User: The target is a DUF1572 family protein from Phycisphaerae.

Target sequence: MIPPASATDRGVGAAFLTAMRARVRESTAQIEHCLDQLDQSDLGWRSFDGQNSVAVILVHLQGALRQWVIAGVGGAPDRRDRPAEFTAAPPAASILREDFRTTIAEVDRVLADLDPDELLTPRRIQGFELTVLDAIVNSISHLSGHAQEITCITRMRREDAYVFRWVPRTPEEGAPV

Starting minibinder: SFFSSSFSSEKKKKRMKKFYEIFMALFGLGGNGKYSSESLSDFSSEDFSDFFEFMGPDFDFFALLLL

The two are predicted to dock like this:
């Protein structure tokens, strides 16, 4: 008989979900910090042909999060058109930013409402066979990576005018490194 | 600042492109050019140091990328 490890498994699962929600908040805060420093025309800005624009990244993030978290984990219908994210003209900046916030709010609600016992449940998402846990890790890591891409682009656009969110100092300030 | 030297506009653009390319090589988000198929070995340790200094404290070292 398997011992009552479900209480421990639920505790770890709940802690995992709390950690993933924290990652969503941090990545969103960094994206919003960047967007606060960019005007409407900057969202389409590119310095060379190999660079994504912030607008394209936001459209792509919304599509990925809706497919993987909102639909794949949360059960909403999947209506994603991934190719269009890279070829269609992006919406106006105010629409983009509001849609991104709406998507993030829905993602957070899915994570907040998820039963930790569901984490090892199999799913089929974007043709991949994986667990709910894997889908969350992949999706939130993807969000964090694109938050860093947006940060890089914002640093390129703003140069010395970029306002840092973090101070170059650890919480333990003064601790030997 | 003692080194508030003005870089040429052309030199600055080249540097910015290099930084974005380093980012894409590290995070695997490229898919739009042959540069993203090149390995991290195309960049020196100085290039990485400059990139991390450029990104500054807002850089989340633990952001890993798939998809």
């Amino acid at each position: 008989m398997i011992p009552p490890a479900s209480a421990t498994d639920r505790g770890v699962g709940a802690a995992f979900l709390t950690a993933m929600r924290a990652r969503v908040r941090e990545s969103t805060a960094q994206i919003e910090h960047c967007l606060d420093q960019l005007d409407q025309s900057d969202l389409g800005w590119r310095s060379f042909d190999g660079q994504n624009s912030v607008a394209v990244i936001l459209v792509h993030l919304q599509g990925a999060l809706r497919q993987w978290v909102i639909a794949g984990v949360g059960g909403a219908p999947d209506r994603r058109d991934r190719p269009a994210e890279f070829t269609a003209a992006p919406p106006a900046a105010s629409i983009l930013r509001e849609d991104f916030r709406t998507t993030i709010a829905e993602v957070d609600r899915v994570l907040a409402d998820l039963d930790p016992d569901e984490l090892l449940t199999p799913r089929r998402i974007q043709g991949f066979e994986l667990t709910v846990l894997d889908a969350i890790v992949n999706s939130i890591s993807h969000l964090s990576g694109h938050a860093q891409e947006i940060t890089c682009i914002t640093r390129m656009r703003r140069e010395d005018a970029y306002v840092f969110r973090w101070v170059p100092r650890t919480p333990e300030e003064g601790a030997p490194v | 600042s003692f080194f508030s030297s003005s870089f040429s506009s052309e030199k600055k653009k080249k540097r910015m492109k290099k930084f974005y390319e380093i980012f894409m090589a590290l995070f695997g988000l490229g898919g739009n050019g042959k540069y993203s198929s090149e390995s991290l070995s195309d960049f020196s340790s100085e290039d990485f140091s400059d990139f991390f200094e450029f990104m500054g404290p807002d850089f989340d070292f633990f952001a890993l990328l798939l998809l």

Model: All structures and binding outcomes here are computed rather than measured.

User: What does K11E do? The binder's Lys11, in helix 1, has no steady target contact.

Model: Predicted affinity is essentially unchanged, so the starting design stays. Glu11 makes no steady contact either, which probably explains why reversing the charge matters little.

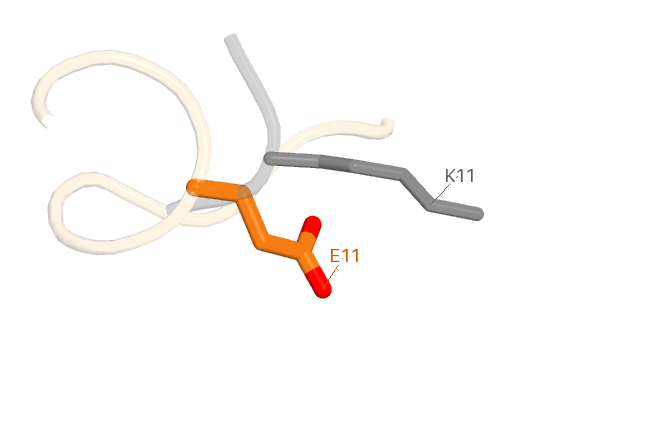
K11E, with the old side chain gray and the new one orange; target residues, blue in these close-ups, are too distant to appear. Only one of the repeated predictions is pictured each time, with dashes for its possible hydrogen bonds; the discussion ignores those that don't recur across predictions.

User: What about K12E, M55K and F59L? Lys12 forms a salt bridge with the target's Glu159, Met55 in helix 3 packs against its Thr151 and Cys152, and loop residue Phe59 grazes its Gln148.

Model: Predicted affinity falls sharply, and no reliable pose emerges. Glu12 could repel Glu159, and Lys55 could bury a charge, but their effects cannot be separated.

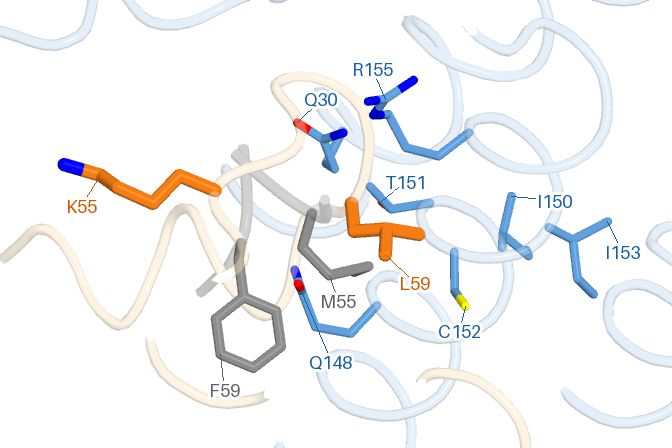
M55K and F59L overlaid on the earlier pose, near the target's Gln148, Thr151 and Cys152.

User: And K12F, P57L and A63Y? Besides Lys12, these replace Pro57, which rests on the target's Phe164, Trp166 and Pro168, and Ala63 in helix 4, which brushes its Ser144 and Gln148.

Model: The calculation disfavors this design and leaves its placement uncertain. Phenylalanine cannot form the salt bridge, and losing proline may loosen the binder's loop.

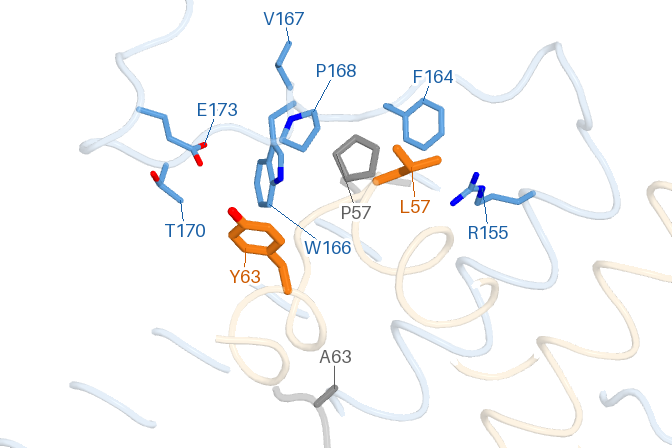
P57L and A63Y, with target residues including Phe164, Trp166 and Pro168.

User: How do K12L, F23W and L66F fare? Lys12 pairs with the target's Glu159, Phe23 in helix 1 lies against its Gln148 and Glu149, and Leu66 has no steady contact.

Model: They bring a large predicted loss, with no dependable pose. The missing salt bridge or crowding by tryptophan could be responsible.

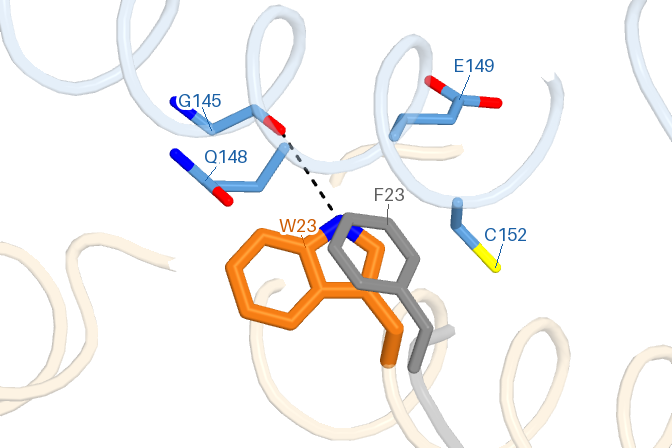
F23W beside the target's Gly145, Gln148, Glu149 and Cys152.

User: What about F62N alone? Phe62, in helix 4, has no steady target contact.

Model: Predicted affinity holds level, and the substitution is not kept. Asn62 only skims the target's Arg23, suggesting that the interface does not need a ring here.

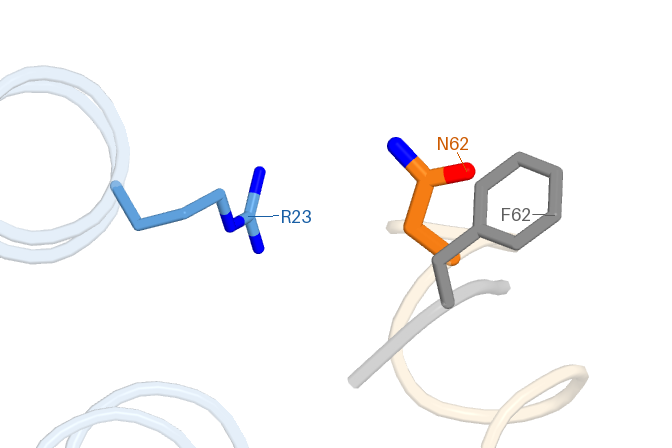
F62N near the target's Arg23.

User: What follows from K12Q, G56R and D60E? Lys12 has its salt bridge, Gly56 grazes the target's Phe164, and Asp60 packs against its Gln148, with a backbone hydrogen bond.

Model: Predicted affinity decreases greatly, and the pose is unresolved. Glutamine lacks lysine's charge, while the larger side chains may distort the binder's loop.

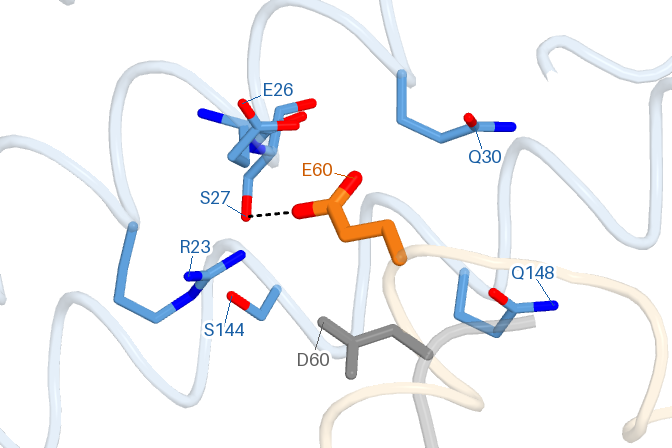
D60E among target residues including Arg23, Glu26 and Gln148.

User: And M16Q, Y35R and S36T? Met16, in helix 1, packs against the target's Met156 and Glu159, while loop residues Tyr35 and Ser36 have no steady contacts.

Model: Predicted affinity increases, making this the best design so far. Gln16 still packs against Met156 and hydrogen-bonds to its backbone and to the target's Ser47. Its amide plausibly suits these polar partners better than methionine does. Arg35 and Thr36 make no steady contacts, but may contribute indirectly.

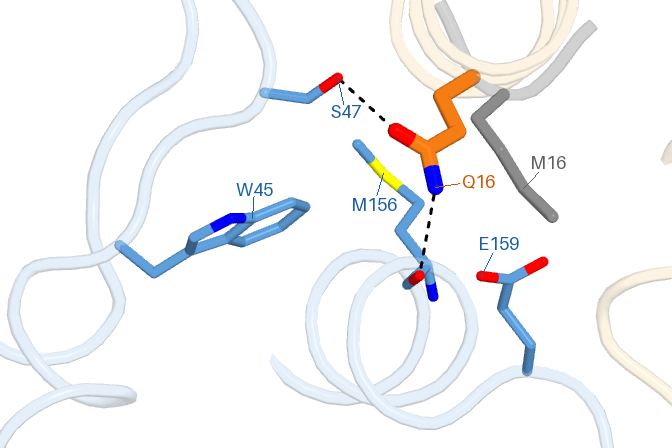
M16Q with the target's Trp45, Ser47, Met156 and Glu159.

User: Building on that, what about F19R, D58L and F62M? Phe19 and Phe62 lightly touch the target's Cys152 and Arg23, respectively. Asp58 hydrogen-bonds to its Tyr162 and the backbone of Arg165 and Trp166.

Model: These are predicted to impair binding severely, leaving no trustworthy pose. Leucine's side chain cannot accept hydrogen bonds, a likely cost, though Arg19 may also hurt.

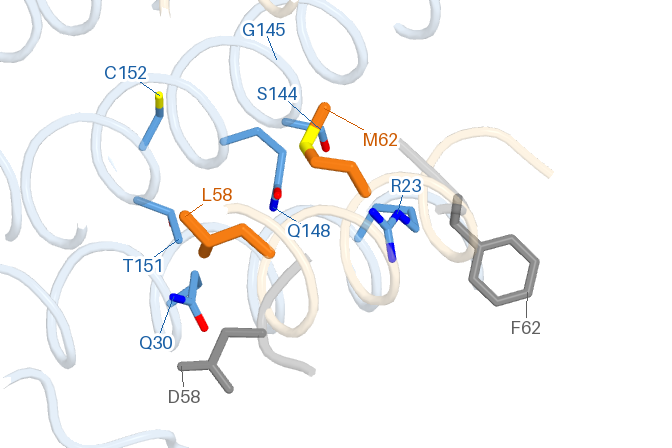
D58L and F62M overlaid on the earlier pose, near target residues including Arg23, Gln30 and Gln148.

User: How about K12Y, N32S and P57I? Lys12 pairs with the target's Glu159, loop residue Asn32 brushes its Asn52, and Pro57 sits on its Phe164, Trp166 and Pro168.

Model: The predicted loss is large. Tyr12 makes no steady contact, although the binder's Arg15 takes over the salt bridge. Ser32 hydrogen-bonds to Asn52 and contacts the target's Phe86, while Ile57 keeps proline's partners. The contacts alone do not explain the drop.

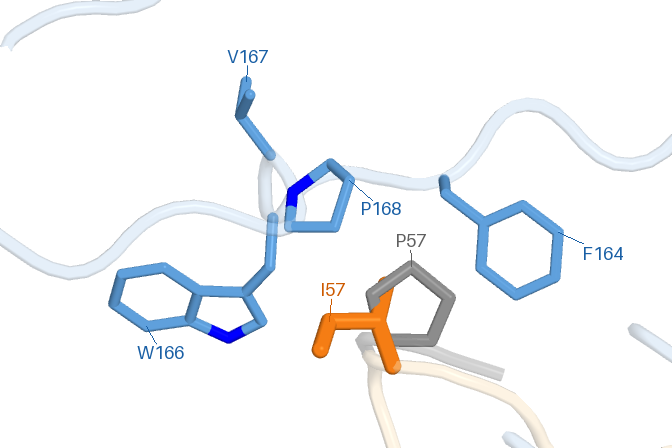
P57I against the target's Phe164, Trp166, Val167 and Pro168.

User: What do K13R, Y20F and D58A do? Lys13 grazes the target's Ser47. Tyr20 packs against its Phe48, Gln51, Ile153 and Met156, and hydrogen-bonds to Glu149 and the Asn52 backbone. Asp58 bonds to the target's loop around Tyr162.

Model: Predicted affinity falls steeply, without a credible pose. Removing both the tyrosine hydroxyl and the aspartate carboxylate probably weakens two polar anchors at once.

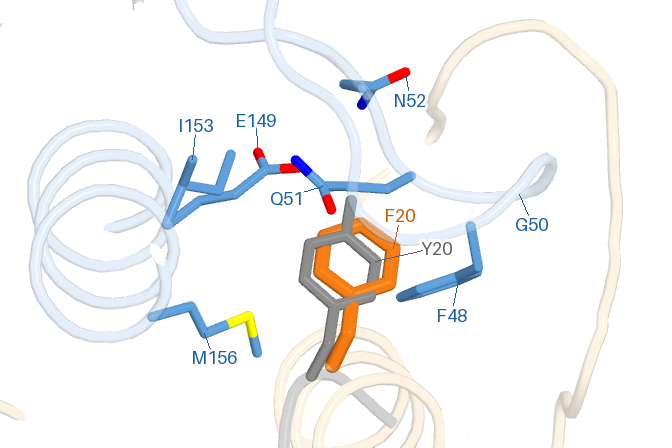
Y20F among target residues including Phe48, Asn52 and Glu149.

User: And F59D by itself? Phe59 makes only slight contact with the target's Gln148.

Model: It is strongly disfavored by the calculation, which finds no convincing pose. So small a contact hardly explains this. Phe59 may shape the binder's loop, where another negative charge between Asp58 and Asp60 could be disruptive.

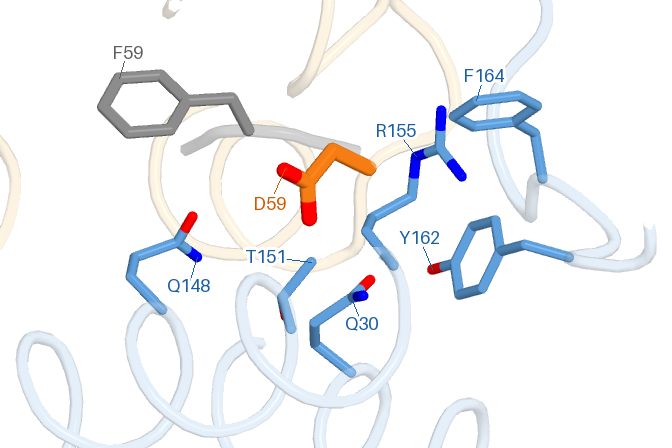
F59D overlaid on the earlier pose, near target residues including Gln148, Thr151 and Arg155.

User: What about F59W, at that same position beside the target's Gln148?

Model: Predicted affinity decreases, though less than with aspartate. Trp59 packs more fully against Gln148, so added contact is no guarantee of a gain. The loop may need both phenylalanine's size and its nonpolar character.

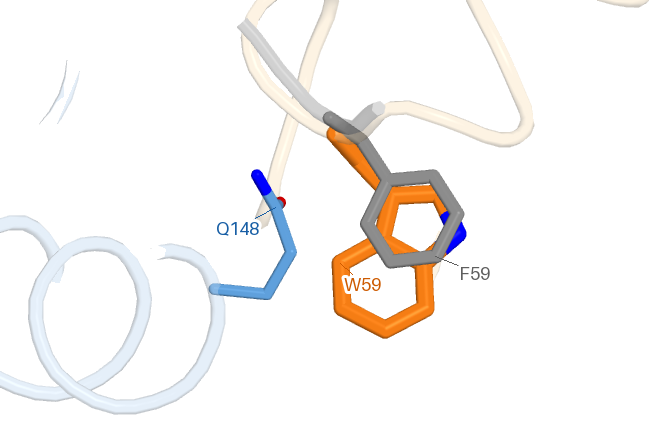
F59W beside the target's Gln148.

User: What does L66F do alone? Leu66, in helix 4, now brushes the target's Arg23 and Ser141.

Model: The calculation shows no appreciable change, so leucine stays. Phe66 just reaches Ser141, suggesting a peripheral site that accepts either nonpolar side chain.

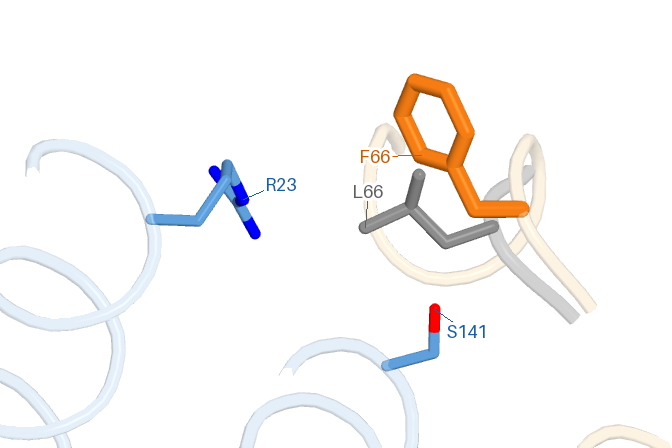
L66F near the target's Arg23 and Ser141.

User: And F23L? The binder's Phe23 lies against the target's Gln148 and Glu149.

Model: Predicted affinity rises substantially, and this becomes the best design so far. Leu23 keeps both partners and adds the target's Cys152, which the binder's Tyr20 now contacts too, although Gln16 loses its packing against Ser47. The smaller side chain probably lets helix 1 settle more snugly against the target's helix.

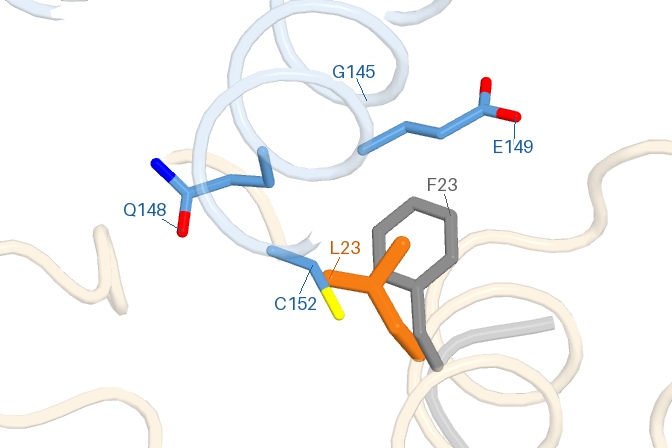
F23L against the target's Gly145, Gln148, Glu149 and Cys152.

User: From there, what about M24F, F27Y and L66Q? Met24 packs against the target's Glu149, Phe27 against its Gly145 and Gln148, and Leu66 now against its Arg23 and Ser141.

Model: They produce a large predicted loss. Phe24 retains Glu149, but Tyr27 and the binder's Leu29 both lose Gly145, Tyr20 loses Cys152, and Gln66 has no steady contact. Extra bulk may lift helix 1 away, while glutamine may give up useful nonpolar packing.

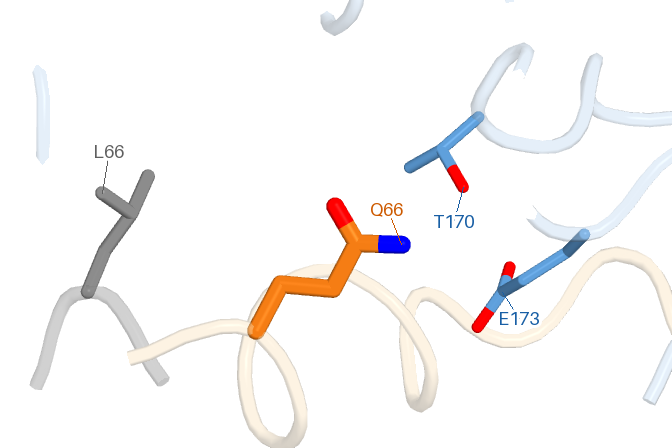
L66Q with the old binder overlaid on the new pose, near the target's Thr170 and Glu173.

User: What about R35Y, S37R and F62N? Arg35 and Ser37, the latter in helix 2, have no steady contacts, and Phe62 grazes the target's Arg23.

Model: These are predicted to improve binding and are kept. The restored Tyr35 brushes the target's Gly50, Arg37 has no steady contact, Asn62 still skims Arg23, and Tyr20 loses Cys152. These contacts do not account for the gain, and F62N alone was neutral in the starting design.

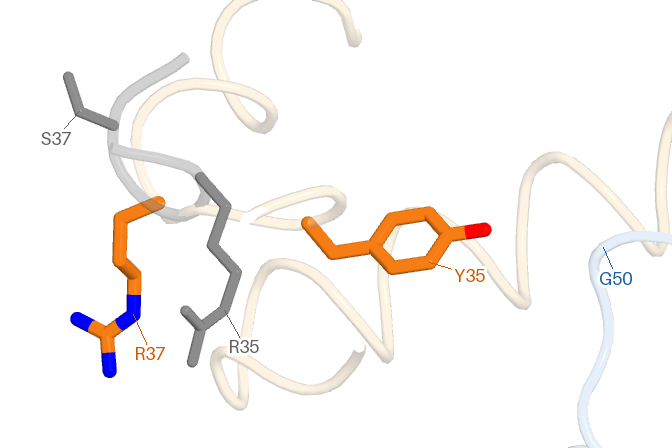
R35Y and S37R with the old binder overlaid on the new pose, near the target's Gly50.

User: Which design is best overall?

Model: The one just described, with M16Q, F23L, S36T, S37R and F62N relative to the start. Its predicted affinity is far higher, and its interface is modelled with confidence.

Final sequence: SFFSSSFSSEKKKKRQKKFYEILMALFGLGGNGKYTRESLSDFSSEDFSDFFEFMGPDFDFNALLLL

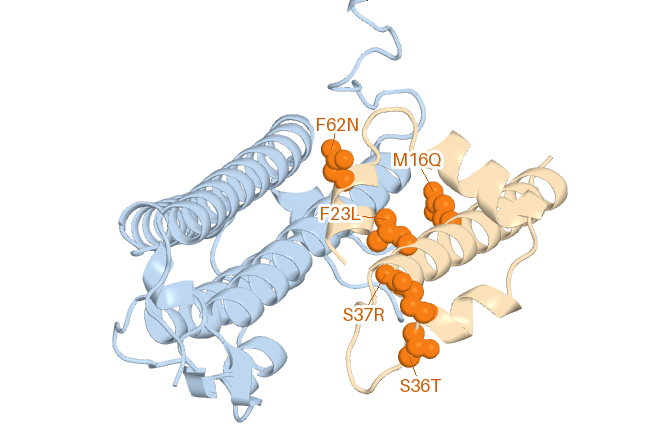
The final complex, with the target pale blue, the binder pale orange and side chains that differ from the start as orange spheres.

User: What does this target want from a binder?

Model: The predictions favor close nonpolar packing held in place by polar anchors. In helix 1, the clearest preference is leucine over phenylalanine at 23, against the target's Gln148, Glu149 and Cys152. The binder's Met24, Phe27 and Leu29 extend this packing over the target's Gly145 to Glu149. Lys12 supplies a positive charge for the target's Glu159, Gln16 an amide for its Ser47 and Met156 backbone, and Tyr20 a ring for its Phe48 and Ile153 plus a hydroxyl for hydrogen bonding.

Further along, the binder's Phe54 and Met55 cover the target's Thr151, Cys152, Arg155 and Met156. Pro57 and Asp58 engage the target's loop from Tyr162 to Pro168, through nonpolar packing and hydrogen bonds respectively, while Asp60 pairs with its Arg23. Phe59 is favored over both aspartate and tryptophan despite its slight contact.

The predictions argue against replacing Lys12, Tyr20, Pro57 or Asp58, or adding bulk at 23, 24 and 27, though those substitutions were only tried in combinations. Binder positions 11 and 62 appear more tolerant, and 66 accepts either leucine or phenylalanine.